# Fitting a nanobody to a helix-turn-helix regulator

This site poses a problem of mixed chemistry: leucines and other nonpolar side chains lie among charged ones, so a binder has to cover an oily surface without stranding the charges beside it. The target is a helix-turn-helix transcriptional regulator from Phocaeicola, possibly just one domain of it, and the binder is a nanobody. All structures and binding effects here are model predictions, and experiments could tell a different story.

Target: PYTAGGKGQADVPHFPGRNHLCGLWQEIKEKIDLLFDNYTKRLYHQIPSLTDGDIQICCLIKLRFSNGDIANMLAISPTSVSKRKLRLKERIVQEIGSLGENQSLDLWLMEY

Starting nanobody: EVQLVESGGGLVQAGGSLRLSCVASGITSRLEFAAWYRQPPGNERDWVATIISGITLYADSVKGRFTVSRDNAKNTLYLQMNSLEPEDTATYYCWDYIRPIWGQGTLVTVSS

Predicted structure:
Amino acid sequence: PYTAGGKGQADVPHFPGRNHLCGLWQEIKEKIDLLFDNYTKRLYHQIPSLTDGDIQICCLIKLRFSNGDIANMLAISPTSVSKRKLRLKERIVQEIGSLGENQSLDLWLMEY
Amino acid sequence: EVQLVESGGGLVQAGGSLRLSCVASGITSRLEFAAWYRQPPGNERDWVATIISGITLYADSVKGRFTVSRDNAKNTLYLQMNSLEPEDTATYYCWDYIRPIWGQGTLVTVSS
């Protein structure tokens, strides 16, 4: 038996994770690309530094989910959603210079 | 000219069921990429369920009780609501991702 013998030093699982979308991401990306003119493919092409996690946030923003819903769907904290959005915005701005007049990530992605 | 028309709301006892319908008038939408939202009295509009060309997603509060579906022949989006609770009382709206417009909504009242 695998009793593990060790102590529970991993007392901080940050998310007791129910990632409701884990097995569906490839299909969701494909369907979003069909609806929104290759949305994820265009994003990867224009901003090659985007991670898979970045693209997941982009998709959820395109589908107009709130930060709270995104947090629940990804099994992360609302603070983590905000930090991921900030870093995503920084990566986009590094590549293209500006998001426009109001600098809103969400609006920019909804129109992309 | 394009409208979303929700119907099927009404008064129902806790534990009961209702089936809501949403029909798009005009020629612009088949509701393949669509969602249900609800607005409880005096509160903000909350996401309930999304359908993306056959992929269904649900808010945790309704998972297992509500089912979203679409009838291809009728271009009609449905929300089957089972095991209704007083907390489900709200005006229910459908949302079309292709033509992001709201209908008038249909009121669901769940009495104890």

Numbering is sequential along each chain, with no antibody scheme. Each round makes replacements in the nanobody's best design so far, the parent.

## 1. Pro100→Lys

Pro100, in CDR3, only grazes target Arg64. The replacement is predicted to be damaging, and the model finds no reliable pose. Losing proline's rigidity or adding a positive charge near arginine could matter, but so faint a contact explains little.

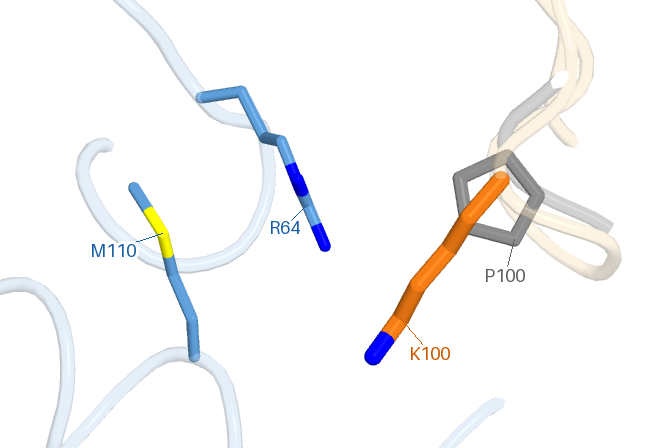
Pro100→Lys overlaid on the parent's pose near target Arg64 and Met110, with the old side chain gray, the new one orange and target residues blue. Here and below, any dashes link polar atoms that lie close in one sampled model; the text goes by what most predictions agree on, which may be fewer bonds.

## 2. Ile52→Val/Tyr97→Ile

Ile52 in CDR2 and Tyr97 in CDR3 both rest against target Leu63, and the tyrosine also hydrogen-bonds to its backbone. The pair underperforms in silico. Its placement is uncertain, perhaps because both side chains shrink and the hydroxyl disappears.

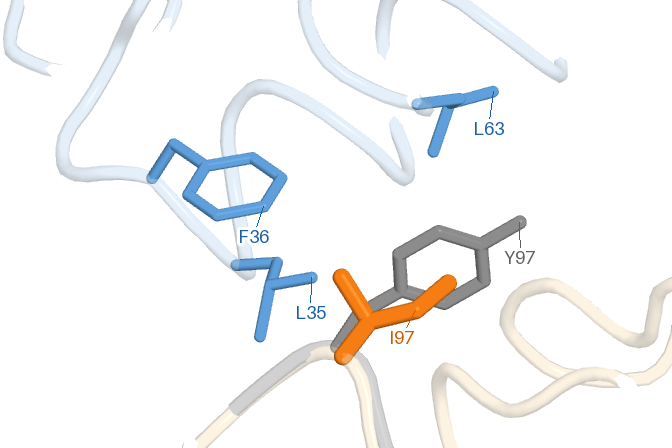
Tyr97→Ile overlaid on the parent's pose, with target Leu35, Phe36 and Leu63.

## 3. Ile55→Ser/Tyr97→Phe

Ile55, in CDR2, lies against target Glu27 and Lys31, while Tyr97 holds target Leu63. The prediction is a damaging change, with no convincing docking. Phenylalanine keeps the ring without the hydroxyl, but serine also removes nonpolar bulk, so either could be responsible.

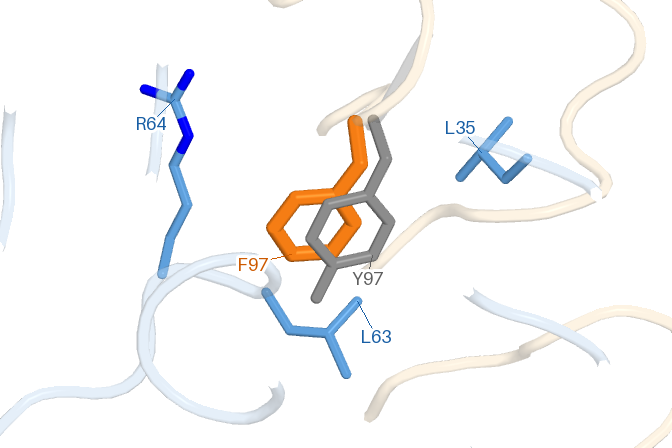
Tyr97→Phe overlaid on the parent's pose, with target Leu35, Leu63 and Arg64.

## 4. Phe33→Leu/Ile55→Glu/Leu57→Tyr

Phe33, in CDR1, covers target Lys31 and Leu35; Ile55 meets target Glu27 and Lys31; and Leu57, in CDR2, touches target Leu21. This variant underperforms in silico and lacks a dependable pose. The new glutamate may repel target Glu27, although the other replacements also reshape the packing.

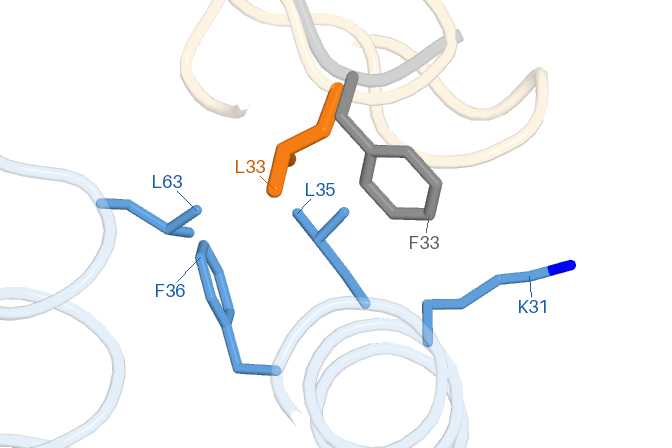
Phe33→Leu overlaid on the parent's pose, with target Lys31, Leu35, Phe36 and Leu63.

## 5. Thr50→Tyr/Tyr97→Leu

Thr50, in CDR2, sits against target Phe65, and Tyr97 supplies the hydrogen bond to target Leu63. Together the replacements are predicted to be damaging. The binding geometry is unresolved; a ring may crowd position 50, and leucine's side chain cannot hydrogen-bond.

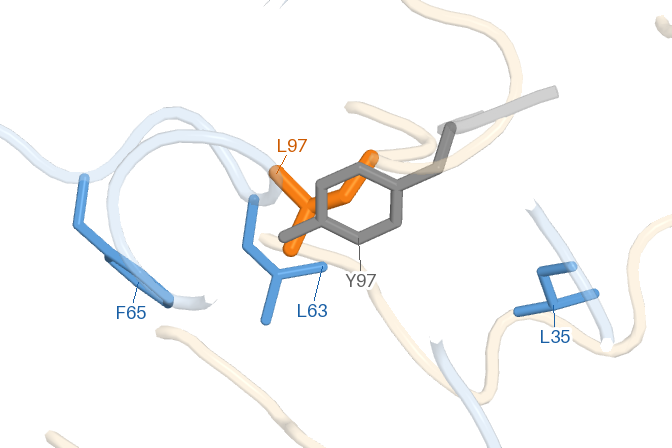
Tyr97→Leu with target Leu35, Leu63 and Phe65.

## 6. Phe33→Trp

Phe33 presents its ring to target Lys31 and Leu35. Tryptophan underperforms it in silico, leaving no trustworthy pose. Since this replacement stands alone, it suggests that aromatic character is not enough and that the ring's shape matters.

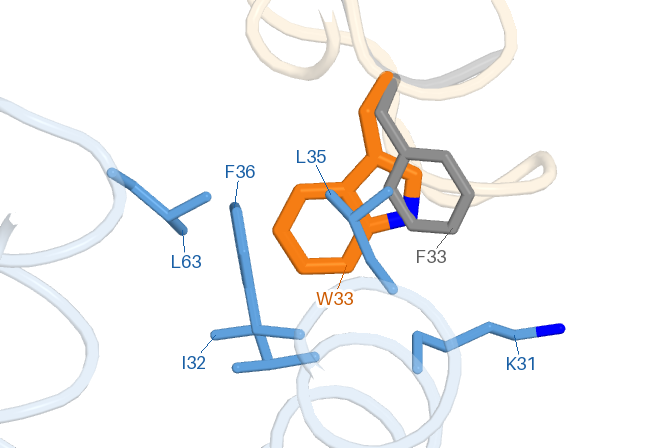
Phe33→Trp overlaid on the parent's pose, with target Lys31, Leu35 and Phe36.

## 7. Trp95→Lys

Trp95, in CDR3, leans on target Arg64. Lysine is predicted to be tolerated, with essentially no change, and the parent stays. The new side chain hardly reaches the arginine, and binder Ile52 loses target Leu63, so neither contact seems essential.

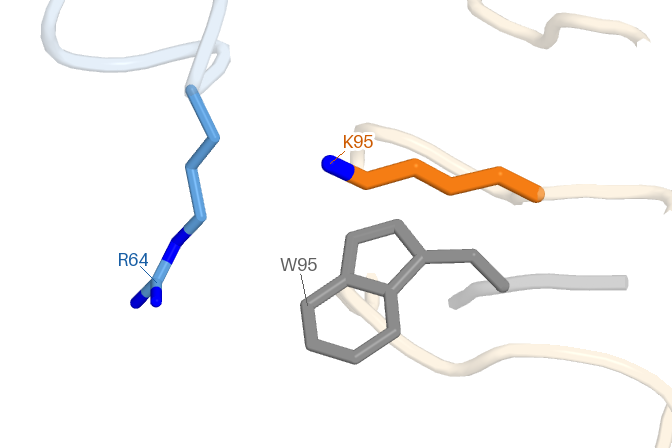
Trp95→Lys beside target Arg64.

## 8. Ser53→Asp

Ser53, in CDR2, touches target Lys31. Aspartate outperforms it by a wide margin in silico, and this variant becomes the parent. Asp53 keeps the packing and adds a salt bridge to that lysine, the likeliest source of the gain. Elsewhere, binder Tyr37 gains a hydrogen bond to the backbone of target Arg64, while binder Ile52 leaves target Leu63.

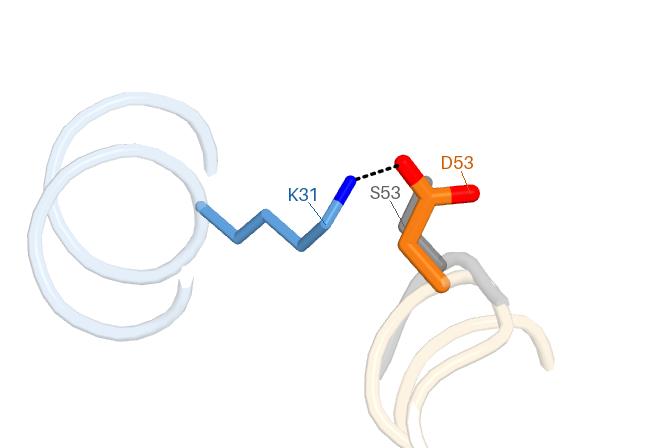
Ser53→Asp beside target Lys31.

## 9. Glu32→Leu/Pro100→Lys

Glu32, in CDR1, has no lasting contact with the target, and Pro100 skims target Arg64. The combination is predicted to be damaging. Binder Leu32 remains unengaged, yet Lys100 forms a salt bridge with target Glu111 and binder Phe33 picks up target Ile32. These added contacts do not explain the decline.

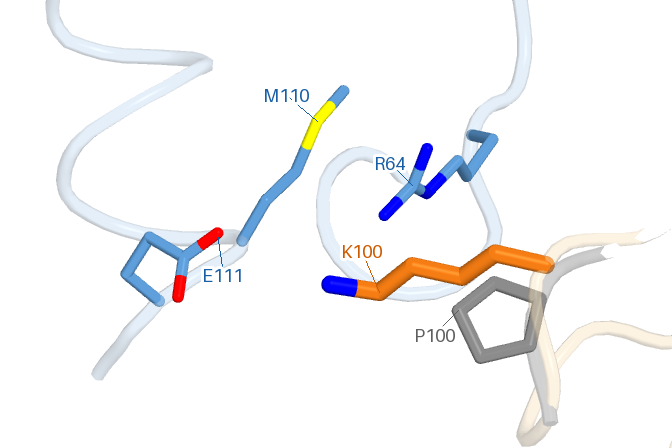
Pro100→Lys with target Arg64, Met110 and Glu111.

## 10. Phe33→Trp/Thr50→Gly

Phe33 contacts target Lys31 and Leu35, and Thr50 contacts target Phe65. In silico this pair underperforms badly, and the model cannot settle on a complex. Tryptophan was already unfavorable alone, and glycine may add a gap beside target Phe65.

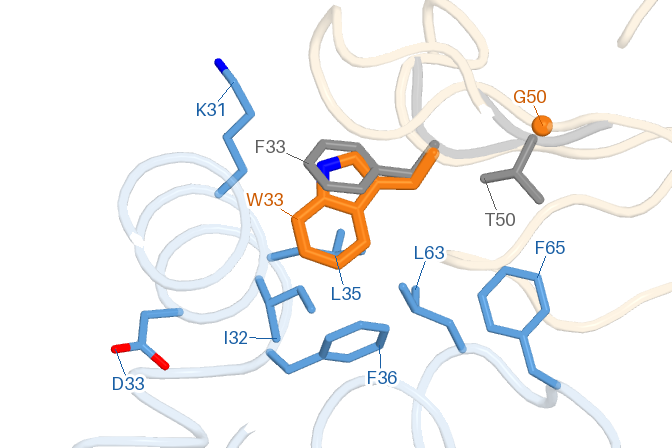
Phe33→Trp/Thr50→Gly overlaid on the parent's pose, with target Lys31, Leu35 and Phe65.

## 11. Leu57→Thr/Ile98→Val

Leu57 meets target Leu21, while Ile98, in CDR3, meets target Leu35. The result is predicted to be severely damaging, with no credible pose. Both replacements trim nonpolar surface, a plausible cost that cannot be assigned to either alone.

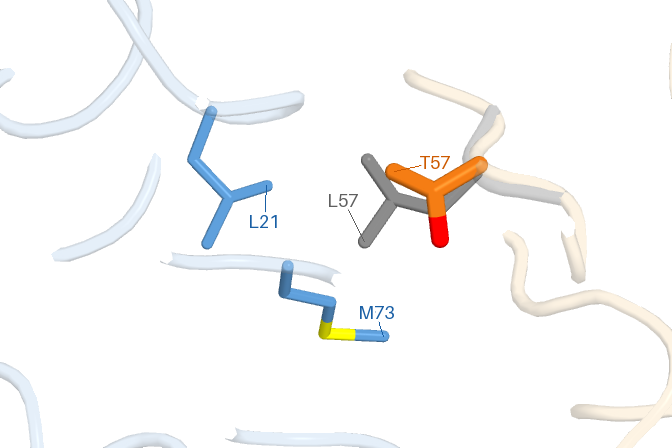
Leu57→Thr overlaid on the parent's pose, with target Leu21 and Met73.

## 12. Phe33→Gln/Ile55→Met/Ile98→Met

Phe33 and Ile98 share target Leu35, with Phe33 also on target Lys31. Ile55 now spans target Glu27, Ile28 and Lys31. The variant greatly underperforms the parent in silico. Its docking is uncertain, possibly because flexible chains replace a ring and branched shapes that fitted the helix.

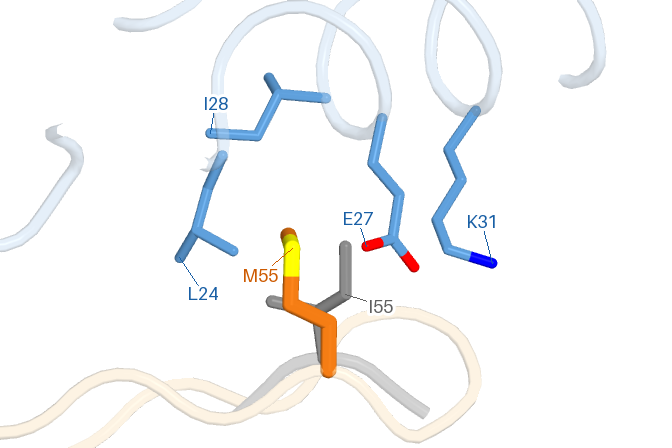
Ile55→Met with target Leu24, Glu27, Ile28 and Lys31.

## 13. Phe33→Lys/Asp53→Thr

Phe33 lies on target Lys31 and Leu35, and Asp53 pairs with the same lysine. These replacements are predicted to be damaging. The nanobody adopts a different pose, in which its Lys33 hydrogen-bonds to the backbone of target Leu63 and Arg64 and lies along that arginine, while its Thr53 just brushes target Leu35. The new bonds apparently cannot make up for the lost ring and salt bridge.

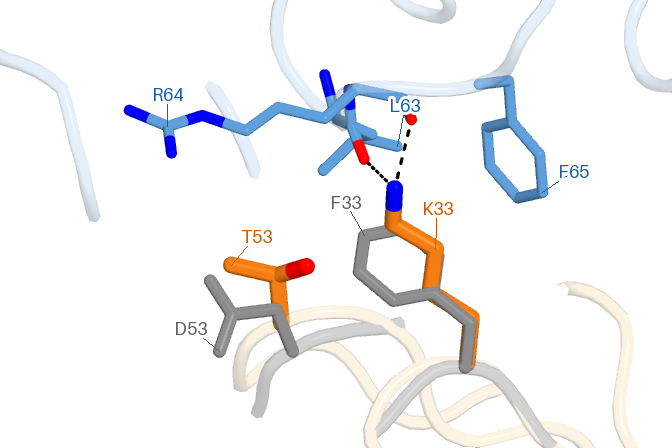
Phe33→Lys/Asp53→Thr with the parent overlaid on the new pose, near target Leu63, Arg64 and Phe65.

## 14. Thr50→Phe/Ile55→Asn

Thr50 adjoins target Phe65, and Ile55 covers target Glu27, Ile28 and Lys31. The predicted damage is large, and no reliable arrangement emerges. Phenylalanine may be too bulky, asparagine too polar, or both.

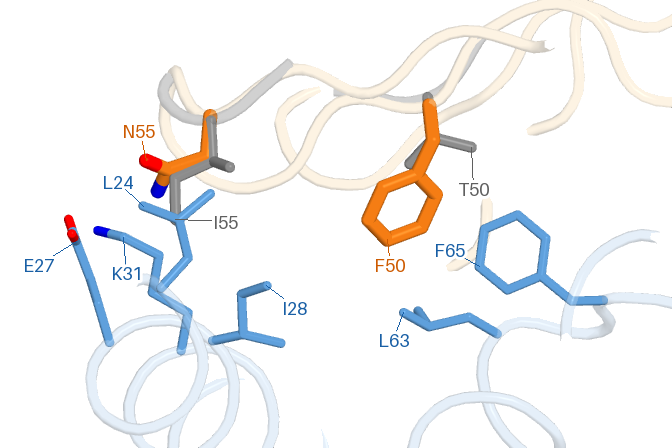
Thr50→Phe/Ile55→Asn overlaid on the parent's pose, with target Glu27, Ile28, Lys31 and Phe65.

## 15. Thr50→Phe/Asp53→Glu

Thr50 touches target Phe65, and Asp53 makes the salt bridge to target Lys31. This pair underperforms heavily in silico, again without a secure pose. Glutamate keeps the charge with a longer reach, but the ring at position 50 recurs, so the extra length cannot be singled out.

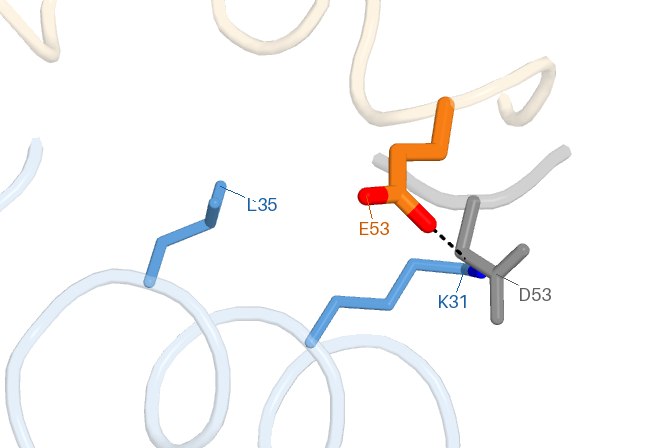
Asp53→Glu with target Lys31 and Leu35.

## 16. Arg30→Gly/Ile52→Leu/Ile55→Leu

Arg30, in CDR1, makes no persistent target contact. Ile52 now rests on target Lys31, and Ile55 on target Glu27, Ile28 and Lys31. The set is predicted to be strongly advantageous and becomes the parent.

Leu52 reaches both target Lys31 and Leu63, while Leu55 keeps target Glu27 and Ile28 but releases the lysine. Binder Asp53 adds a backbone hydrogen bond to that lysine, Tyr37 loses its bond to target Arg64, and Gly30 stays unengaged. Leucine branches farther from the backbone than isoleucine, which may seat CDR2 better, although glycine could also contribute by relaxing CDR1.

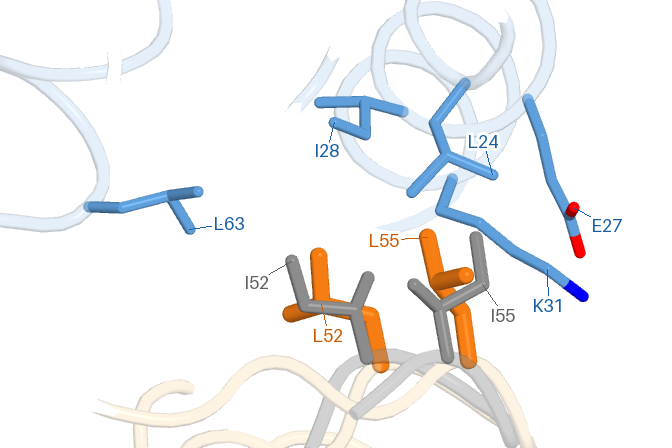
Ile52→Leu/Ile55→Leu with target Leu24, Glu27, Ile28, Lys31 and Leu63.

## 17. Ile98→Thr/Pro100→Lys

Ile98 lies against target Leu35, and Pro100 is in marginal contact with target Arg64. The pair outperforms the parent in silico and is kept. Thr98 only brushes target Leu35, and Lys100 scarcely reaches target Met110, so the contacts do not account for the gain. Lys100 appeared in unfavorable variants in rounds 1 and 9, so either threonine drives this result or lysine's effect depends on its surroundings.

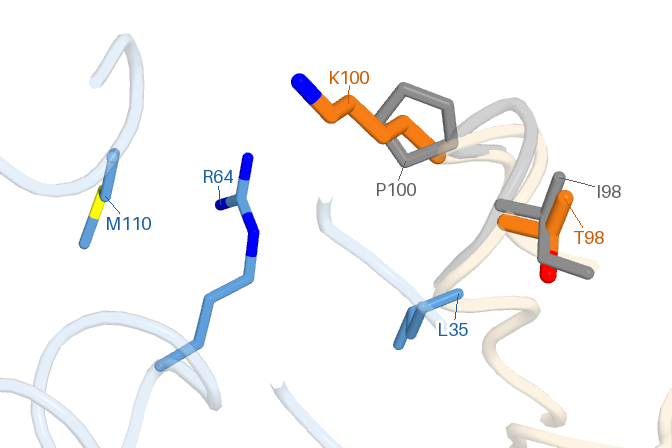
Ile98→Thr/Pro100→Lys with target Leu35, Arg64 and Met110.

## The final design

The round 17 design is the best overall, far outperforming the start in silico with a confidently predicted interface. It carries Arg30→Gly/Ile52→Leu/Ser53→Asp/Ile55→Leu/Ile98→Thr/Pro100→Lys.

Final nanobody: EVQLVESGGGLVQAGGSLRLSCVASGITSGLEFAAWYRQPPGNERDWVATILDGLTLYADSVKGRFTVSRDNAKNTLYLQMNSLEPEDTATYYCWDYTRKIWGQGTLVTVSS

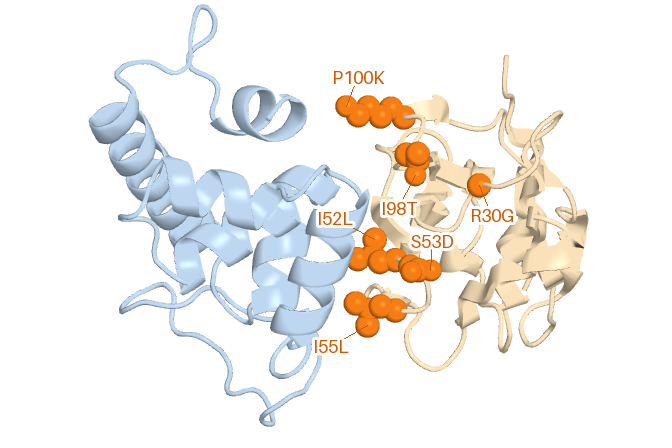
The final complex, with the target pale blue, the nanobody pale orange and side chains that differ from the start as orange spheres.

## What this target wants

The predictions favor a short acidic side chain paired with target Lys31, surrounded by well-fitted nonpolar ones. Binder Asp53 provides the charge and is the only gain traced to a single replacement. Around it, binder Phe33 covers target Lys31, Leu34 and Leu35, and Leu52 spans target Lys31 and Leu63. Binder Leu55 lies along target Leu24, Glu27 and Ile28. These two binder leucines arrived together, alongside Gly30, so their individual value is unknown.

At binder position 97, the predictions favor tyrosine, whose ring meets target Leu35 and Leu63 and which hydrogen-bonds to the Leu63 backbone. Framework Trp47 covers target Phe65, Asp69 and Met73 but was never varied. Binder Trp95, on target Arg64, appears more negotiable.

The predictions argue against tryptophan at binder position 33. More tentatively, because these came only in combinations, they disfavor other replacements of Phe33, rings or glycine at 50, polar side chains at 55, and the loss of Asp53, Leu57 or Tyr97. An added salt bridge is no guarantee either: the design pairing with target Lys31 is favored, while the one that also reaches target Glu111 is not.